# Changing a nanobody's interface with MutS2

A glutamate on a helix of bacterial endonuclease MutS2, the target, meets all three binding loops (CDRs) of the starting nanobody. Beside it lie a hydrophobic patch and an acidic loop with exposed backbone.

Target sequence: MDSKNVQTDAVELEPVEIEINGVLDLHQFSPKNTKDVVSVYLDECLALGIDTVRIIHGKGVGIQRQIVHSVLKRHPAVVEFKDADSWAGGWGATVVSLDLSHRLSEEQGV

Starting nanobody: QVQLQESGGGLVQAGGSLRLSCTTSGFTSSLRILSWFRQAPGEEREFVGAIRIAGGSTDYADSVKGRFTISRDNAKNTFYLQMNSLKTEDTAVYYCAATGTLFFGYNTEKIYNYWGQGTQVTVSS

The predicted pose of the binder on its target:
Amino acid sequence: MDSKNVQTDAVELEPVEIEINGVLDLHQFSPKNTKDVVSVYLDECLALGIDTVRIIHGKGVGIQRQIVHSVLKRHPAVVEFKDADSWAGGWGATVVSLDLSHRLSEEQGV
Amino acid sequence: QVQLQESGGGLVQAGGSLRLSCTTSGFTSSLRILSWFRQAPGEEREFVGAIRIAGGSTDYADSVKGRFTISRDNAKNTFYLQMNSLKTEDTAVYYCAATGTLFFGYNTEKIYNYWGQGTQVTVSS
């Protein structure tokens, strides 16, 4: 086997294909990848015109939730975010509203 | 349906710089991730770096971080690998690659559907 001497700590998991449908389930990903995964997913949703995203991070001790919220606070297209309603995951998920009506990402290539 | 073509390879002295280009044609609106790989003689192909079309974020193999930069020119359907501070161990055939699918973990050649023919870079001491 094996891959050669590739730095394995850059990617700990096999490639994960993600459908861009407005729901991101973080259970497949290690916490150290959470910032990147969330940021990339939001950018893809914006490109496809999806303005409501639900991010599933679990309830645990809230570390994943804090990381998710930190990313959302800094993302320029995020209008608001809040815990999901109890029927949609409650504190284990965050619902995000994105601003599609502006040219934030549309000049593109940036 | 998508064709990739590298250019810009050649011979350069250690410490020098070189810029590779990858021109994409065909059904390019479907692409999501563009990357560079390289293969030295007797070795397997290894990841160099990638850029995501949505958002423009980049990532690099540790061996090239700080020396190589990927950028894109949307108007020309071209992306670039700027290689600075070249070392003899950077000698390889460089390939550009692309996929139309969203992946996390993009440093493996298995996710890329489209490949260029390769361009030789030789770094002399």

Structures and effects on binding alike come from computer prediction, so they are plausible estimates rather than measurements. Numbering is sequential along each chain and follows no antibody scheme. Residues belong to the nanobody unless marked as the target's. Each variant is built on the running best, initially the starting nanobody, and compared with it.

## Variant 1: R52P

R52 in CDR2 rests against target V40. With proline, predicted affinity is far lower, and the change is dropped. No reliable binding position emerges. Proline probably distorts the loop as well as removing the long side chain that reaches the valine.

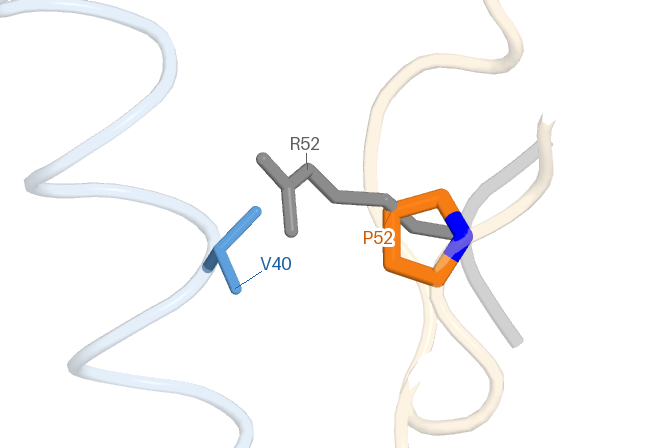
R52P near target V40, with the old side chain gray, the new one orange and target residues blue. These views use one predicted model apiece and draw its polar contacts as dashes; the text follows the consensus of the predictions, so the two can differ.

## Variant 2: G55I+L102G+F104V

G55 in CDR2 grazes target D43. In CDR3, L102 and F104 form backbone hydrogen bonds with target I18 and V16 respectively, and together cover target I18, I20, F29, V37, V40 and E44. Predicted affinity is far lower, so the starting design stays. The nanobody cannot be placed with confidence. Lost hydrophobic bulk is a likely cause, though the changes cannot be separated.

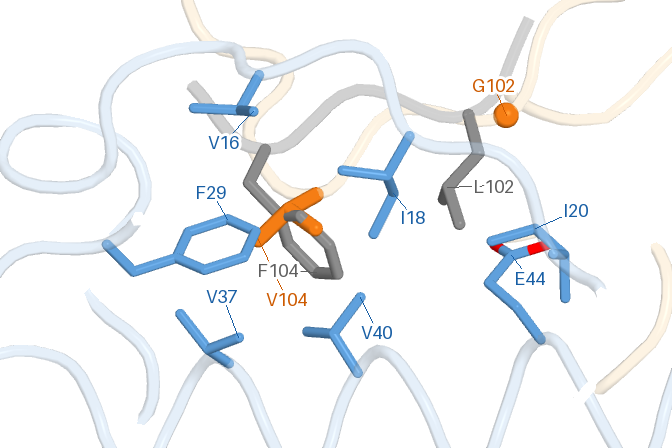
L102G and F104V among target V16, I18, I20, F29 and V37.

## Variant 3: T101K+K110R

In CDR3, T101 touches target E17, while K110 has no lasting partner. The pair gives higher predicted affinity and becomes the running best. The nanobody repositions, with K101 against target E17 and R110 lying on target P15 and forming a salt bridge to target E12. Both changes plausibly suit this acidic loop.

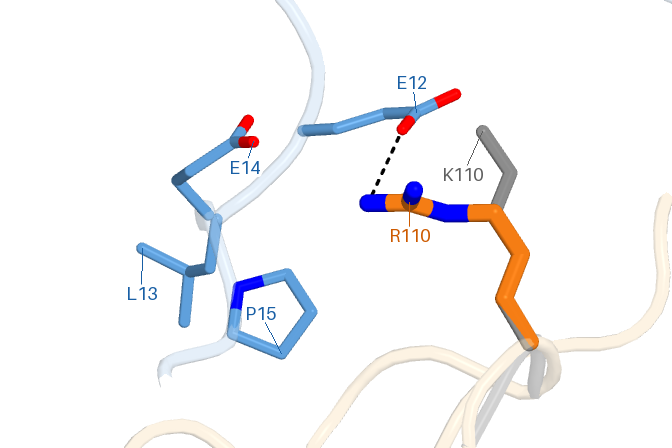
K110R near target E12, E14 and P15, with the old binder laid onto the new pose.

## Variant 4: R52Y

R52 still contacts target V40. Predicted affinity is higher with tyrosine, which is carried forward. Y52 keeps that contact, while A54 loses its contact with target D43. An aromatic ring probably covers the nonpolar valine better than a flexible, charged arginine does.

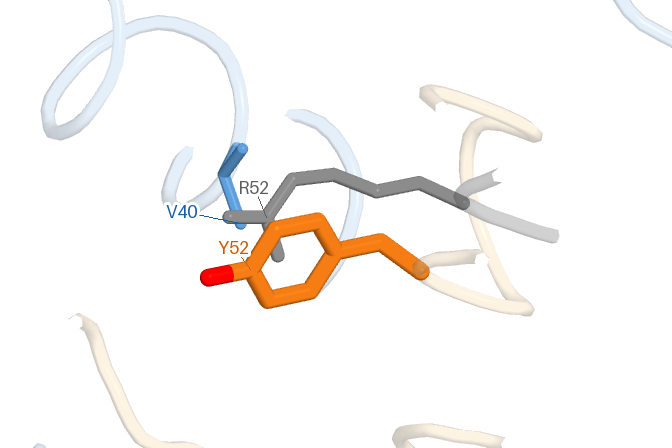
R52Y beside target V40.

## Variant 5: R32G+F103M

R32 in CDR1 forms a salt bridge with target E44, and F103 in CDR3 lies along target P15, V16 and E17. This variant has far lower predicted affinity and is discarded. In an altered pose, M103 keeps the same neighbors, but G32 loses touch with the target. The missing salt bridge may be the main cost, despite a new hydrogen bond from the G55 backbone to target E44.

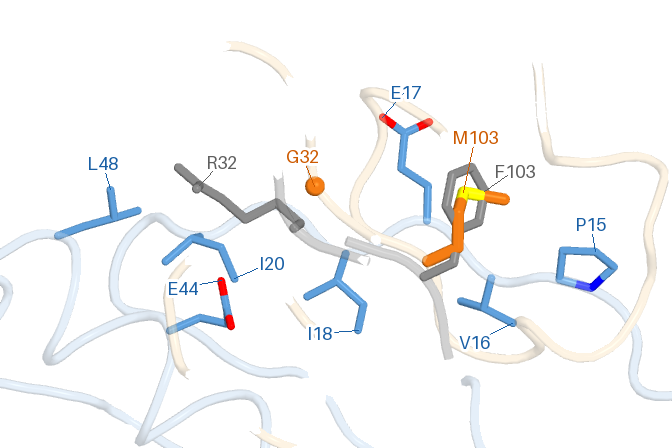
R32G and F103M with target P15, V16, E17 and E44.

## Variant 6: R32N+T58Q+K101R

R32 pairs with target E44, T58 in CDR2 has no regular contact, and K101 touches target E17. Predicted affinity is lower, and the running best stands. As the nanobody moves, R101 gains a salt bridge to target E17, and S57 and the G55 backbone form hydrogen bonds to target D43 and E44 respectively. However, positions 32, 54 and 102 all lose target E44, which may outweigh those gains.

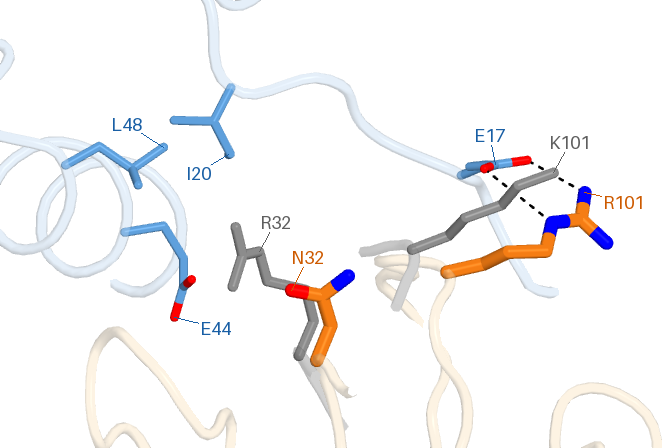
R32N and K101R with target E17, I20 and E44.

## Variant 7: F103Y

F103 lies across target P15, V16 and E17. Adding a hydroxyl leaves predicted affinity about the same, and the change is not adopted. Y103 touches target P15 and E17 but no longer V16. The ring common to both residues seems to do most of the work.

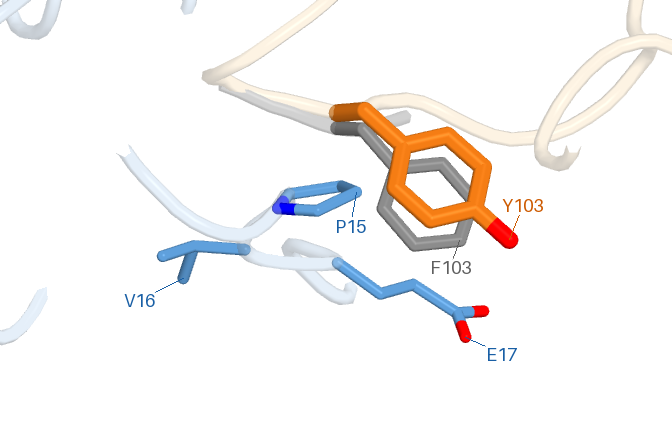
F103Y against target P15, V16 and E17.

## Variant 8: Y106D

Y106 in CDR3 makes no consistent contact with the target. Predicted affinity is essentially unchanged with aspartate, so tyrosine stays. The nanobody settles differently and D106 meets target L13. A carboxylate presumably gains little from a leucine neighbor.

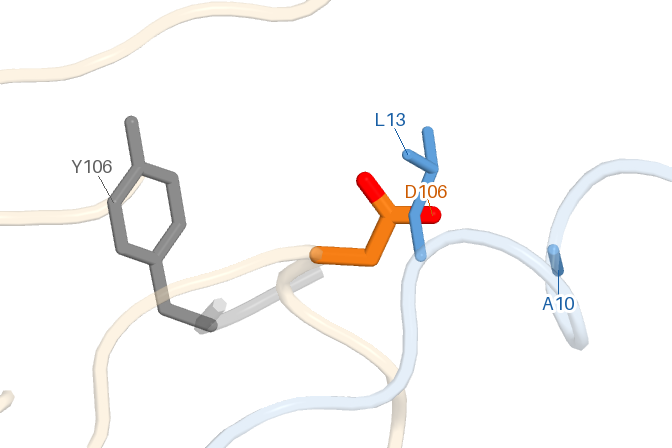
Y106D near target A10 and L13, with the old binder laid onto the new pose.

## Variant 9: F103Y+N113D

F103 covers target P15, V16 and E17, whereas N113, late in CDR3, has no stable partner. There is little difference in predicted affinity, and neither change is kept. Y103 again touches target P15 and E17. D113 stays unengaged, which probably explains why its charge matters little.

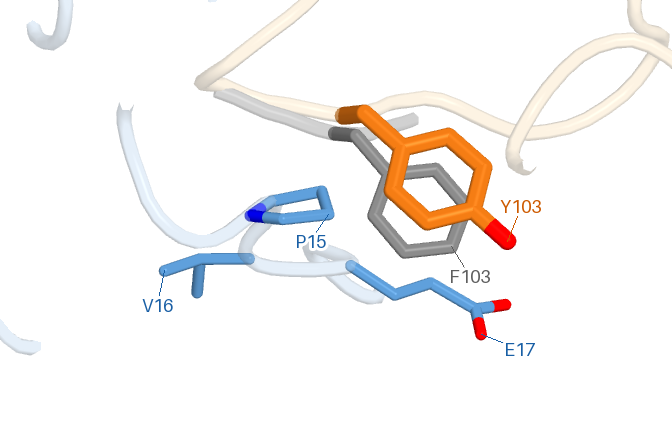
F103Y alongside target P15, V16 and E17.

## Variant 10: L102I+F104P+N107L

L102 and F104 bond to the backbone of target I18 and V16, with the F104 ring now among target F29, N33, D36 and V37. N107 brushes target E12. Predicted affinity is far lower, and the set is rejected. No dependable complex is predicted. Proline lacks an amide hydrogen and could break the backbone pairing, though the other changes may contribute.

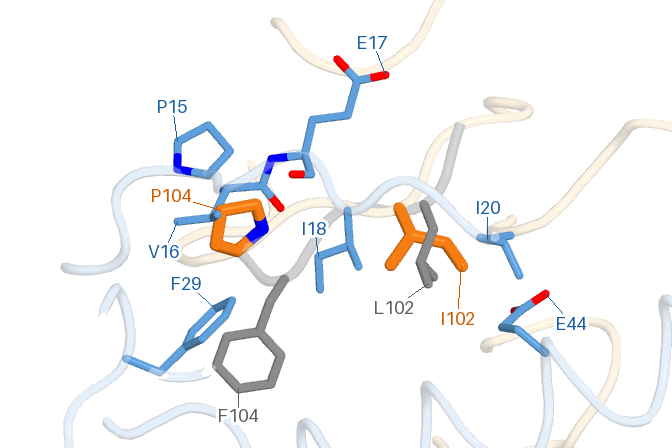
L102I and F104P near target V16, I18, I20 and F29, with the variant laid onto the earlier design's pose.

## Variant 11: F103Q

The F103 ring spans target P15, V16 and E17. Glutamine gives lower predicted affinity and is set aside. The binding position changes, and Q103 reaches only target E17. A flexible polar side chain is probably a poor substitute for an aromatic face against proline.

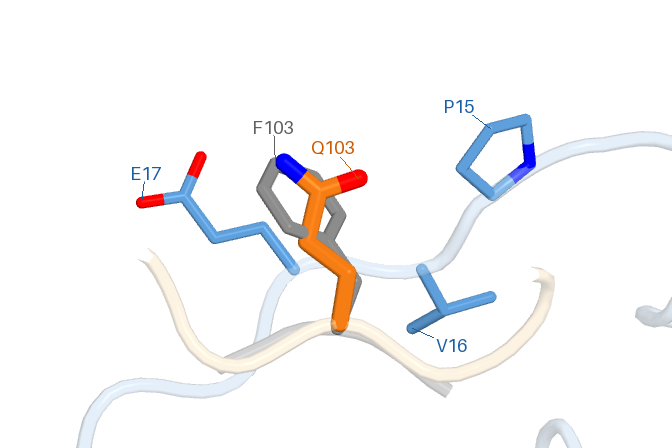
F103Q next to target P15, V16 and E17.

## Variant 12: S57R+F103Y

S57 in CDR2 has no persistent contact, and F103 sits on target P15, V16 and E17. Predicted affinity is higher, making this the running best. In the adjusted pose, Y103 retains those neighbors, while R57 lies against target S39 and forms a salt bridge with target D43. Since F103Y alone is neutral, the gain probably comes from arginine reaching an acid that serine leaves unpaired.

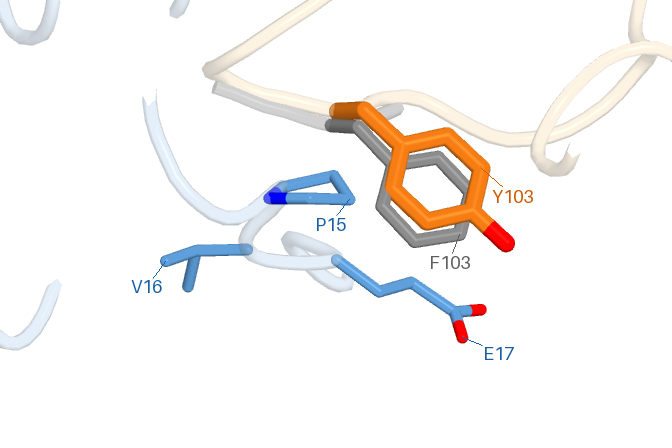
F103Y with target P15, V16 and E17.

## Variant 13: R57Y+F104Y

R57 engages target S39 and D43, while F104 nestles among target F29, N33, D36 and V37. With both tyrosines, predicted affinity is far lower, and neither is retained. Y57 touches target S39 and V40 but offers no salt bridge. Y104 keeps its backbone bond to target V16, yet of the ring's neighbors only target F29 remains. Lost charge pairing, a poorly accommodated hydroxyl or both could be responsible.

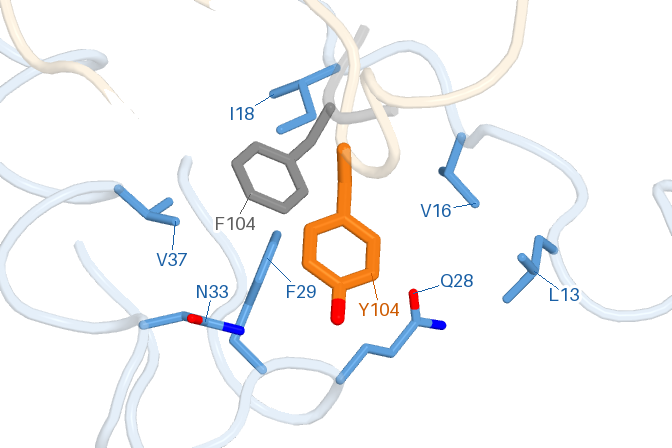
F104Y among target V16, F29, N33 and V37.

## Variant 14: R32N+Y52F

R32 pairs with target E44, and Y52 covers target V40. Predicted affinity comes out far lower, so both residues stay. N32 only skims target I20 and E44, while F52 still covers the valine. The G55 backbone bonds to target E44, and F104 trades target N33 for I18 and V40. Losing the salt bridge fits the other R32 variants, but a role for the Y52 hydroxyl cannot be excluded.

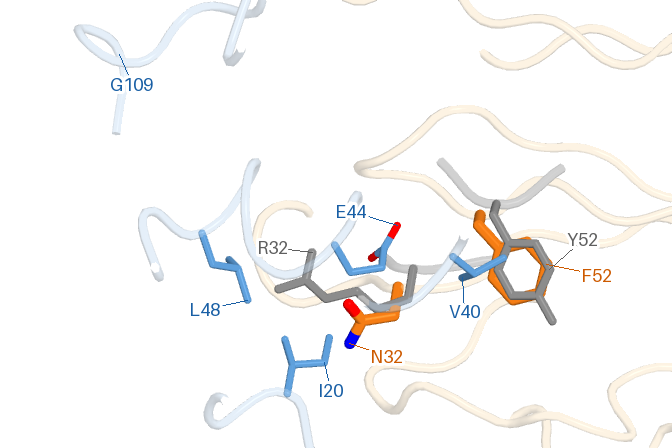
R32N and Y52F with target I20, V40 and E44.

## Variant 15: G100S+Y106V+T108A

Of these CDR3 residues, only T108 consistently touches the target, at P15. The combination has higher predicted affinity and becomes the running best. A108 keeps the proline contact, and neither S100 nor V106 gains a partner. The contacts do not explain the improvement, which might reflect the loop's preferred shape.

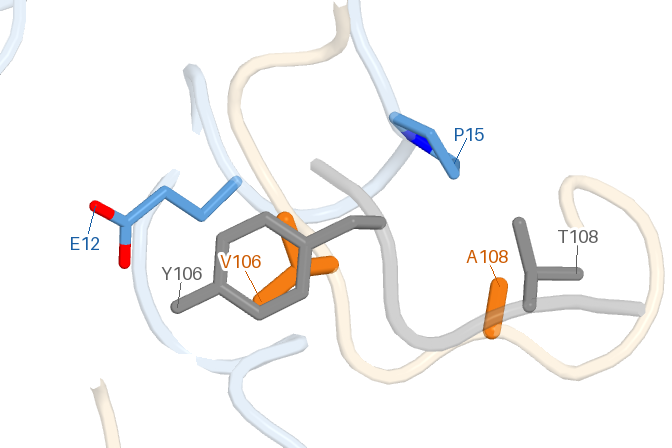
Y106V and T108A with target E12 and P15.

## Variant 16: A54L+N107Y+R110S

A54 touches target E44, and N107 currently has no firm contact. R110 lies on target P15, its salt bridge now made with target E14. Predicted affinity is lower, and the changes are dropped. L54 meets target L48 instead, Y107 brushes target V11 and L13, and S110 scarcely reaches the proline. The G55 backbone bonds to target E44, but the salt bridges from positions 110 and 32 vanish, a plausible source of the loss.

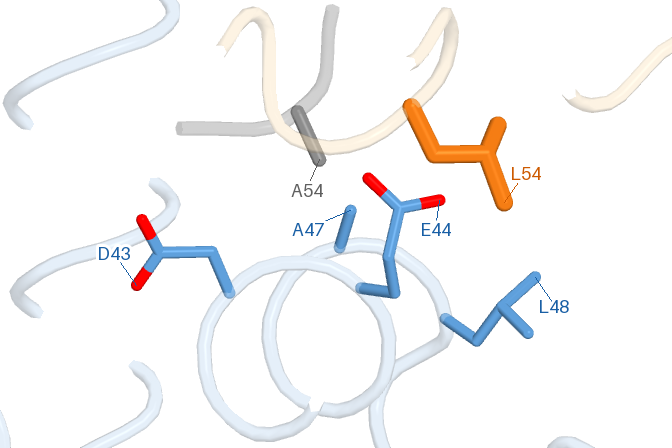
A54L near target D43, E44, A47 and L48.

## Variant 17: F104S

F104 bonds to the backbone of target V16 and contacts target F29, N33, D36 and V37. Serine yields lower predicted affinity, so phenylalanine stays. S104 keeps the backbone bond and adds a hydrogen bond to target V16, but retains only target F29 among the ring's neighbors. K101 gains a salt bridge to target E17, and R110 swaps its packing against target P15 for a hydrogen bond to that residue's backbone. These polar gains apparently cannot replace the ring.

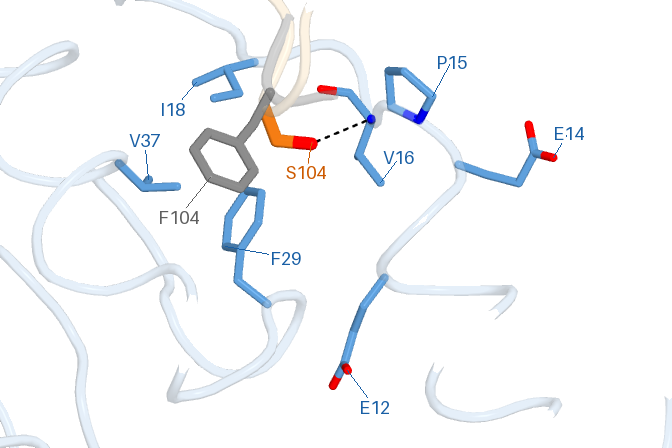
F104S among target V16, I18, F29 and V37.

## Variant 18: G55K+R57S

G55 lightly touches target D43, while R57 pairs with that acid and leans on target S39. Predicted affinity is far lower, leaving the running best in place. The nanobody shifts, S57 disengages and A54 loses target E44. K55 touches target D43 without a salt bridge, suggesting that the charge needs precise placement. Replacing glycine may also strain the loop.

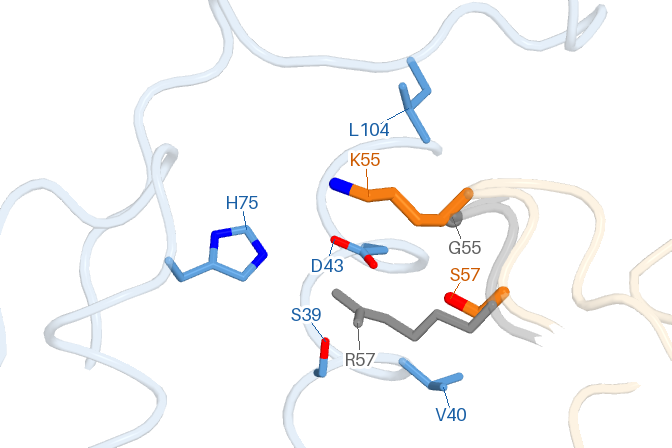
G55K and R57S near target S39, V40 and D43.

## Variant 19: L102F+A108I

L102 bonds to the backbone of target I18 and fits among target I18, I20, V40 and E44. A108 touches target P15. The larger pair has lower predicted affinity and is not kept. F102 preserves the leucine's contacts, and I108 adds target E12 and L13. The contacts give no clear cause, though the nanobody's displacement suggests that the extra bulk fits awkwardly.

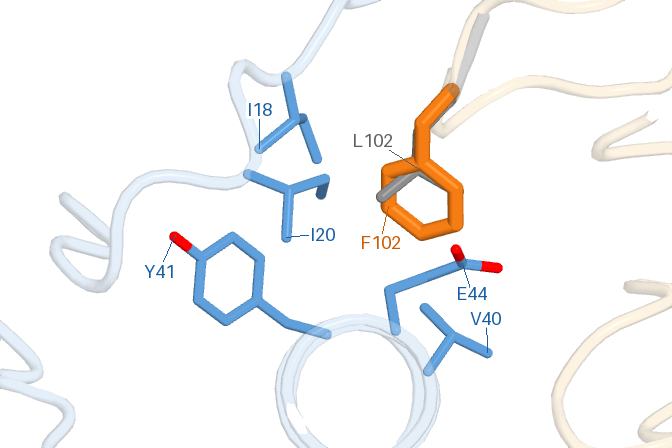
L102F among target I18, I20, V40, Y41 and E44.

## The final design

The overall best is variant 15, which carries R52Y+S57R+G100S+T101K+F103Y+Y106V+T108A+K110R. Its predicted affinity is far higher than the starting nanobody's, and its interface is modelled with confidence.

Final sequence: QVQLQESGGGLVQAGGSLRLSCTTSGFTSSLRILSWFRQAPGEEREFVGAIYIAGGRTDYADSVKGRFTISRDNAKNTFYLQMNSLKTEDTAVYYCAATSKLYFGVNAERIYNYWGQGTQVTVSS

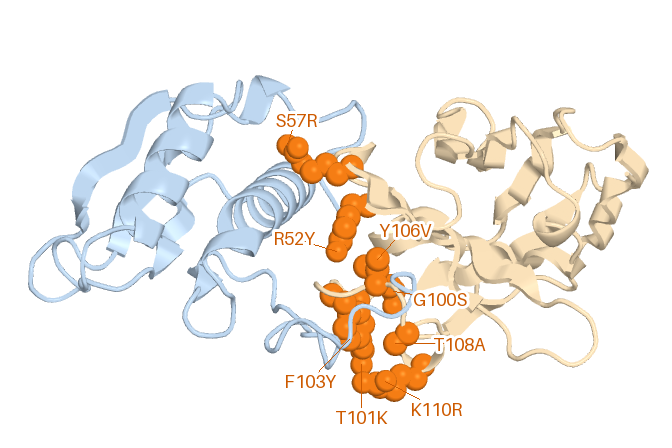
The whole final complex, with the target pale blue, the nanobody pale orange and side chains that differ from the start as orange spheres.

## What this target wants from a binder

The predictions favor a CDR3 that pairs its backbone with target V16 and I18, with leucine at 102 and phenylalanine at 104 filling the adjacent hydrophobic surface. They favor an aromatic ring at 103 over target P15, either phenylalanine or tyrosine, and tyrosine at 52 against target V40.

Around this core, they favor arginines that reach the target's acids: R32 to target E44, R57 to target D43, and R110 to target E12 or E14. Small residues at 54, 55 and 108 accompany the best design, although that evidence comes from combined changes.

The predictions argue against proline at 52 and glutamine at 103. Every variant that replaces L102, F104 or one of those arginines has lower predicted affinity, even when new hydrogen bonds or contacts appear elsewhere.